# Side-chain changes in a minibinder against limonene-1,2-epoxide hydrolase

The target is limonene-1,2-epoxide hydrolase, an enzyme that opens an epoxide ring with water to give a diol.

Target sequence: MSNYRQVEGIIDAWRRKDIDAVLNHVDEDVEYHYLVGVQPLRGKDEMRALLEKFGAGQSEIRWRIVNAVENGDMVMVEGVDDYVDARGRRIQTPYMGVFEFENGKVRRWRDYLDPALVKKDKAGEAQAEWVKALIGRA

Starting minibinder, 70 residues: SDADDPTPAAVHRRAAQALYSGYIILVFFDDDLGAPRRFEAESRRILRLSSPAEIERRVAELYREFGLTR

Predicted starting complex, target first:
């Protein structure tokens, strides 16, 4: 399976909230930046705990790929994180991510997004038109 | 390693990292939009402390107050 197809498989598994399937793509010693700038998680146990917490608060997950590039052991993805939160609010956030592979498993994974956009959606505030345009491309 | 370095600068850096991580988790998880604001305000106070031991204690207390782990 190509590295890009593994990334597609991860996203598909996440849409189903199948955390075991997500983690089957990931190395035992994964370094996971669930948002670049925070202290990363290390290993599947820490990653599982976070994914379970995210999944408990999300439904109708419509995460989608807009663009992707594969360069050897690296896959870069532009996408939209899209879900309904625990209060029934639709959260749609432009996303960029990097997946680094070793021995056919994700060894390093970095998520990039602007948490201010998440806060706007949670507050029921309208996104700027140029943000809505990015969300609509997928 | 930096994880165990007791120097004031290293303690301050680790505290800043932990406080930012907690803030981001509250942005994503917490349905109370005031929680990230309160956490951030207290984080700024903690990072102005000079005692490494007090900084570490206050970070741990803040984490417990907001139901955070790690």
């Amino acid at each position: 399976m190509s590295n890009y197809r593994q990334v597609e498989g991860i996203i598909d598994a996440w849409r189903r909230k199948d955390i075991d399937a997500v983690l089957n793509h990931v190395d035992e010693d994964v370094e996971y930046h669930y948002l670049v700038g925070v202290q990363p998680l290390r290993g599947k146990d820490e990653m599982r705990a976070l994914l379970e917490k995210f999944g408990a608060g999300q439904s109708e997950i419509r995460w989608r790929i807009v663009n992707a590039v594969e360069n050897g052991d690296m896959v870069m993805v532009e996408g939209v994180d899209d879900y309904v939160d625990a209060r029934g609010r639709r959260i749609q956030t432009p996303y960029m991510g990097v997946f680094e592979f070793e021995n056919g498993k994700v060894r390093r994974w970095r998520d990039y997004l602007d948490p201010a956009l998440v806060k706007k959606d949670k507050a029921g505030e309208a996104q700027a038109e140029w943000v809505k345009a990015l969300i609509g491309r997928a | 390693s930096d994880a165990d370095d007791p120097t004031p600068a290293a303690v301050h850096r680790r505290a800043a990292q932990a406080l930012y991580s907690g803030y981001i988790i509250l942005v994503f998880f917490d349905d109370d939009l005031g929680a990230p604001r309160r956490f951030e305000a207290e984080s700024r106070r903690i990072l102005r402390l000079s005692s490494p031991a007090e900084i570490e204690r206050r970070v741990a207390e803040l984490y417990r107050e907001f139901g955070l782990t790690r």

The site on the target combines loop residues (Y34 through Q39, A86, R87 and L113) with helical ones (L50, K53, F54, P115, V118, K119, K122 and A123). All structures and shifts in binding described here are computed from modelled interfaces, and none is measured. Each step makes one change to the baseline, meaning the best design up to that point.

## Step 1: F28L

For F28L, in the binder's first helix, predicted binding to the target is steady. Leucine gives up the aromatic ring but remains hydrophobic. Neither version can be placed reliably on the target, so the tie says little about what the ring contributes. The starting design remains the baseline.

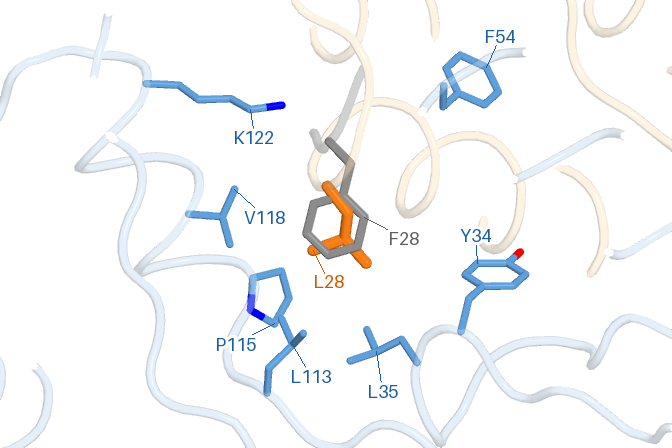
F28L, with the old side chain in gray, the new one in orange, and target residues Y34, L35, F54, L113, P115, V118 and K122 in blue. Here and below, any dashes link polar atoms that lie close in one sampled model; the text counts only contacts that most of the models share.

## Step 2: Y23E

After Y23E, the binder is predicted to hold the target more loosely than the baseline does. An aromatic residue in the first helix becomes a flexible, negatively charged one. With the binding geometry uncertain on both sides of the change, no particular contact can be blamed. Y23 stays.

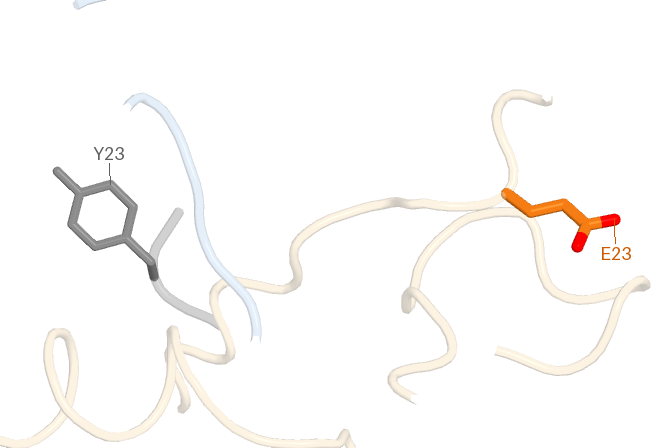
Y23E, with the old binder laid onto the new pose and no target residue near enough to draw.

## Step 3: V27A

Looking at V27A, the computed binding verdict is unfavorable. Alanine generally suits a helix, but it offers less nonpolar surface than valine. That loss may be the cost at this first-helix position, though neither model is trustworthy enough to show it. V27 is kept.

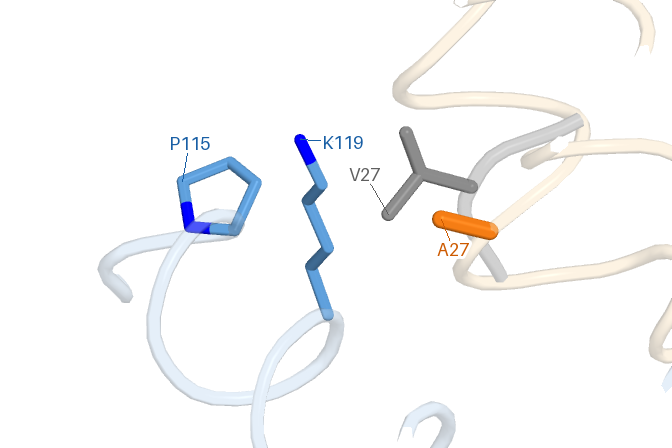
V27A beside target residues P115 and K119.

## Step 4: Y20E

Built from the baseline, the Y20E variant is the weaker binder in the prediction. The change replaces a broad ring in the first helix with a carboxylate, which is costly to bury. Lost packing is a plausible reason, but neither design docks convincingly, so this remains an inference. The change is dropped.

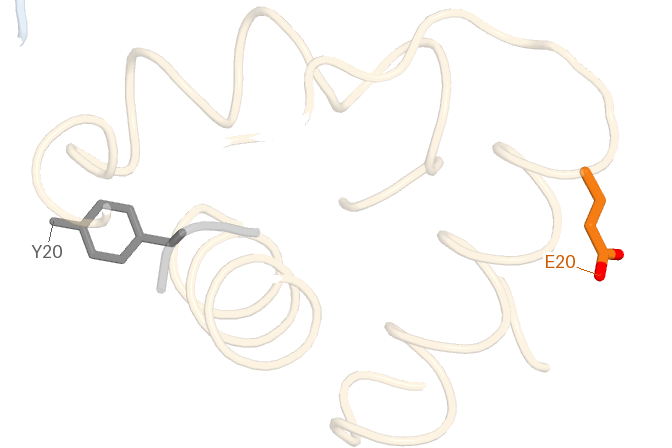
Y20E, with the old binder superimposed on the new pose and no target residue within drawing range.

## Step 5: R37D

According to the prediction, the R37D variant binds the target better than the baseline. Reversing this charge in the second helix also gives a well-defined complex, in which binder D37 forms a salt bridge with target K119.

Arginine would probably be repelled by that lysine, and the target has another positive charge nearby at K122. Aspartate may therefore both remove a repulsion and add an attraction. R37D is carried forward as the new baseline.

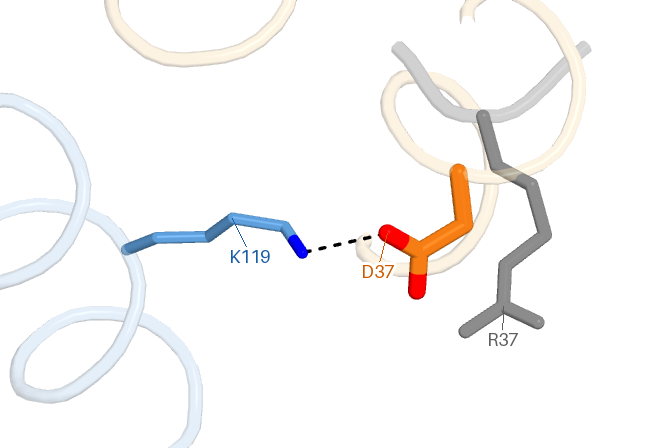
R37D next to target residue K119.

## Step 6: F28D

For F28D, modelled binding is much lower. In the baseline, binder F28 nestles among target Y34, L35, F54, L113 and V118, while its backbone hydrogen-bonds to target K122. With aspartate there, the binder no longer has a dependable placement.

The likely problem is that a short, charged side chain cannot fill this hydrophobic pocket and would have to shed water to enter it. Leucine, which ties in step 1 on an uncertain background, at least preserves the nonpolar character. F28 stays.

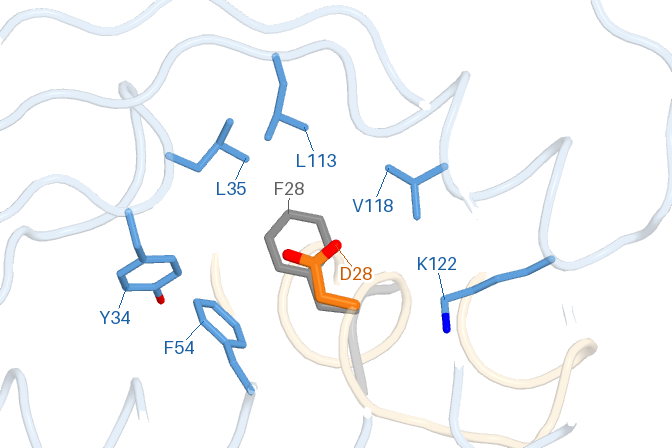
F28D among target residues Y34, L35, F54, L113, V118 and K122.

## Step 7: I24W

After I24W, the binder's expected grip on the target is looser than the baseline's. I24, in the first helix, rests against target L35, V38 and P115. Tryptophan keeps P115 and reaches A116, but leaves L35 and V38.

The effects spread along the helix. Binder Y23 gains a hydrogen bond to target K119, and binder I25 and F29 pick up target V38 and Y34, respectively. Meanwhile, binder Y20 loses target V38, binder V27 loses target V118, and binder F29 loses target K53. This suggests that the bulky indole shifts the helix into a poorer fit despite the new contacts. The baseline keeps I24.

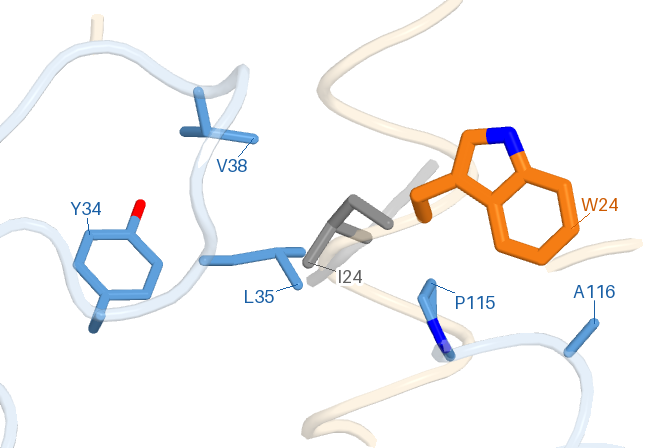
I24W with target residues Y34, L35, V38, P115 and A116.

## Step 8: S21W

The predicted verdict on S21W is unfavorable. Binder S21, also in the first helix, only grazes target V38 and Q39, and the tryptophan variant cannot be positioned with confidence. Light contact need not mean spare room, and the ring may simply be too large to sit beside this target loop. The change is not kept.

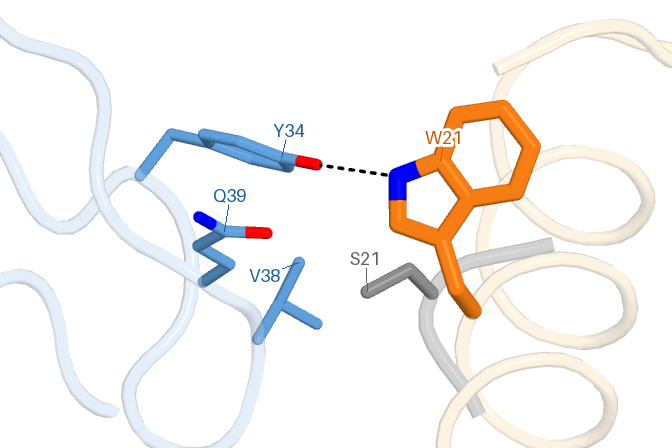
S21W near target residues Y34, V38 and Q39.

## Step 9: I24M

Made from the same baseline, the I24M variant is predicted to be the weaker binder by a wide margin. Isoleucine's packing against target L35, V38 and P115 gives way to an unreliable complex.

Methionine is hydrophobic and similar in size, but it is unbranched and more flexible. Taken with I24W, this suggests that the position depends on isoleucine's compact, branched shape as well as its hydrophobicity. I24 is retained.

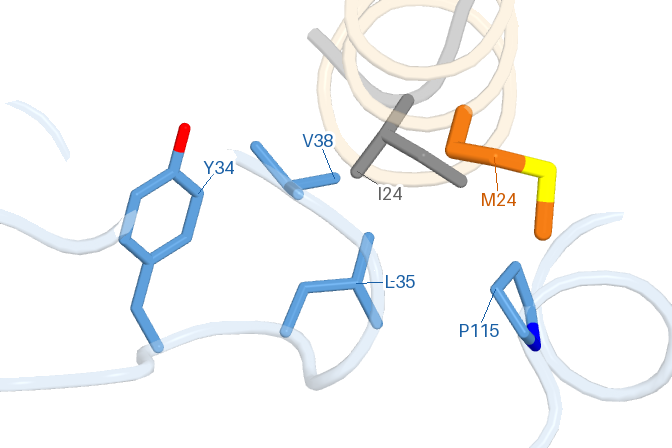
I24M against target residues Y34, L35, V38 and P115.

## Step 10: D31N

According to the prediction, the D31N variant binds about as well as the baseline. D31, in the loop after the binder's first helix, brushes target A86 and R87, whereas asparagine settles against R87. Closer packing might offset the lost charge, or the position may matter little. The baseline is unchanged.

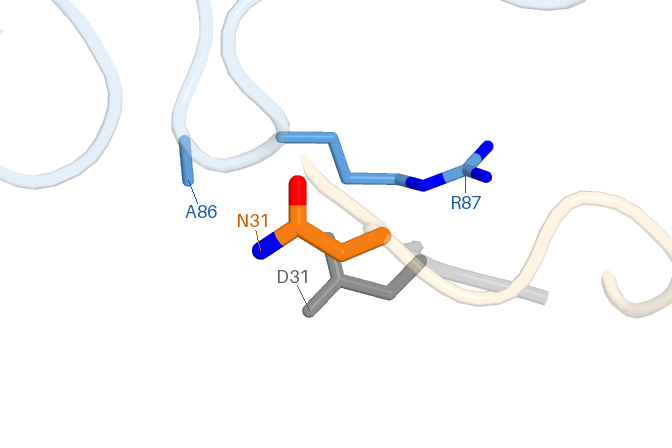
D31N alongside target residues A86 and R87.

## Step 11: V27L

For V27L, computed binding is essentially steady. Binder V27 lies against target V118 and K119, while leucine contacts P115 and K119. Next door, binder F28 loses its packing with target L113 and its backbone hydrogen bond to target K122. The larger hydrophobic side chain seems to trade contacts without a net benefit, so V27 stays.

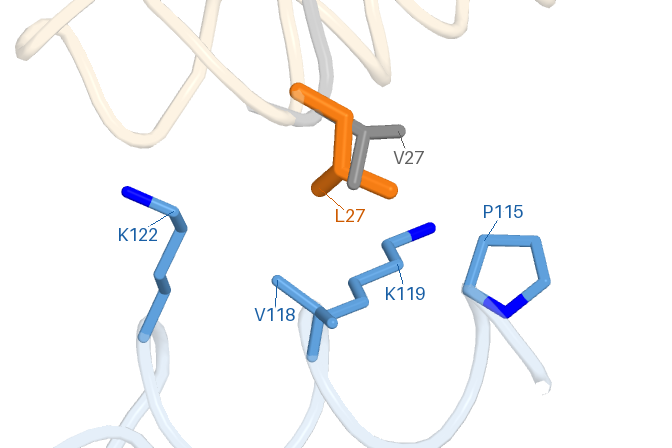
V27L with target residues P115, V118, K119 and K122.

## Step 12: V27D

After V27D, the binder is modelled as holding on more loosely than the baseline. Where valine sits against target V118 and K119, aspartate yields no clear binding arrangement.

An acid near a lysine can look attractive, but much of a lysine side chain is hydrocarbon. With leucine tolerated and both alanine and aspartate disfavored, this position appears to need nonpolar bulk. The change is discarded.

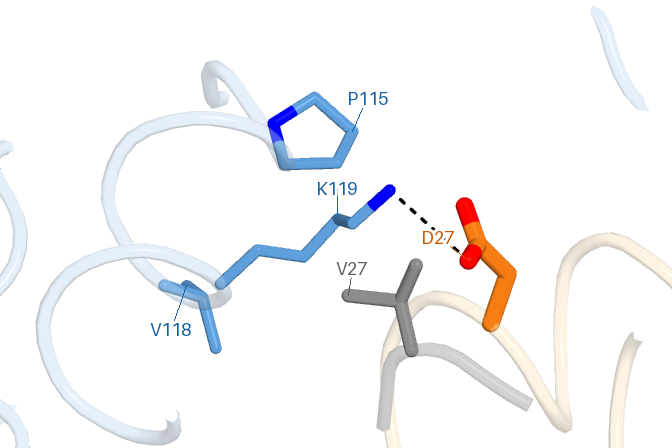
V27D beside target residues P115, V118 and K119.

## Step 13: S21D

Looking at S21D, the predicted binding verdict is favorable. Serine only skims target V38 and Q39, but aspartate presses against V38 and hydrogen-bonds to the backbone of Q39. One helical turn away, binder Q17 gains a hydrogen bond to the backbone of target G37.

Loops often leave backbone groups available for hydrogen bonding. Aspartate apparently has the reach to use one without the bulk of tryptophan. S21D joins R37D in the baseline.

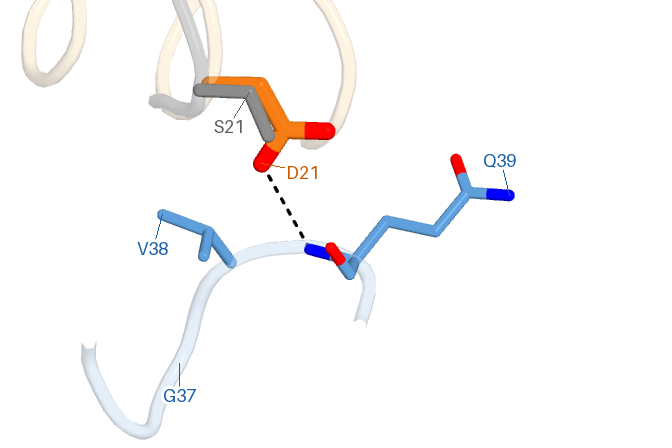
S21D next to target residues G37, V38 and Q39.

## Step 14: T69S

Built on the updated baseline, the T69S variant is predicted to bind neither more strongly nor more weakly. The change removes a methyl group from the binder's C-terminal tail, where neither residue makes lasting contact with the target. Elsewhere, binder I25 loses its packing against target Y34 at no evident cost. T69 stays.

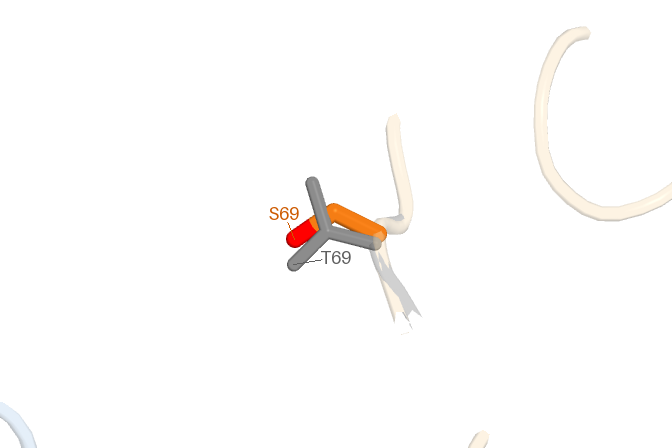
T69S, with no target residue close enough to show.

## Step 15: I25A

The prediction has the I25A variant binding better than the baseline. I25, in the binder's first helix, leans on target Y34. Alanine hardly reaches that ring, and the neighboring binder residue I24 now packs against it instead.

One reading is that trimming position 25 lets Y34 settle against a better-placed partner, so removing a contact improves the overall fit. I25A is carried forward.

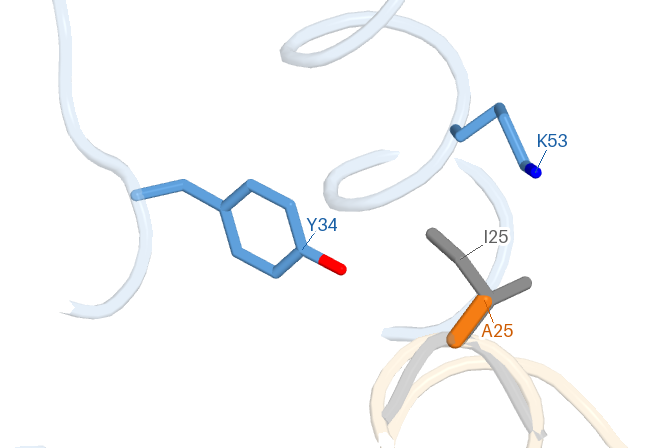
I25A near target residues Y34 and K53.

## Step 16: D30N

For D30N, expected binding is about level with the baseline. Binder loop residue D30 makes only glancing contact with target K122, and asparagine has no consistent partner on the target. The charge seems to contribute little at this edge of the interface. D30 remains.

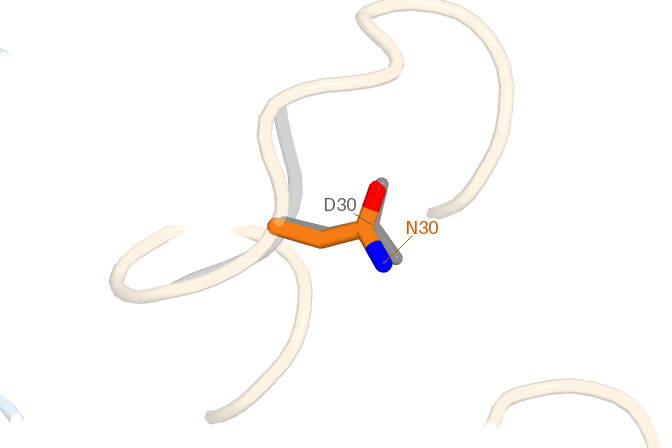
D30N, with no target residue near enough to be drawn.

## The resulting design

The best design of the series carries S21D, I25A and R37D. Its predicted binding is far better than that of the start, and its interface is modelled with confidence.

Final sequence: SDADDPTPAAVHRRAAQALYDGYIALVFFDDDLGAPDRFEAESRRILRLSSPAEIERRVAELYREFGLTR

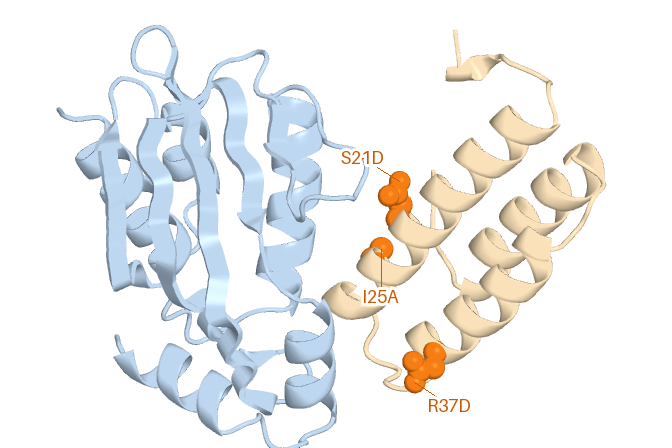
The whole final complex, with the target in pale blue, the binder in pale orange, and the side chains changed by S21D, I25A and R37D as orange spheres.

## What this target wants from a binder

The predictions favor a helix with a closely fitted hydrophobic face. Binder F28 occupies the pocket formed by target Y34, L35, F54, L113 and V118, and binder I24 meets target Y34, L35, V38 and P115. Position 28 appears to want a large nonpolar side chain, and position 24 a compact, branched one. Binder V27 covers target V118 and K119, with leucine also tolerated. Aromatic residues extend the face, with binder Y20 on target G37 and V38 and binder F29 on target L50, K53 and F54. At binder position 25, alanine is favored over isoleucine.

Around that core, the models favor polar groups with specific partners. Binder D37 pairs with target K119, while binder Q17 and D21 hydrogen-bond to the target backbone at G37 and Q39. The backbones of binder V27 and F28 engage target K122. In the binder's loop, D31 and L33 lie against target R87, and L33 also reaches K122. Q17, F29 and L33 are never varied, so their roles rest on modelled contacts alone.

The predictions argue against acids at binder positions 20, 23, 27 and 28, even though the site is rich in positive charge. They also disfavor tryptophan at 21 or 24, methionine at 24, alanine at 27 and arginine at 37. Negative charge is favored where it finds a salt bridge or a backbone hydrogen bond and leaves the nonpolar core intact.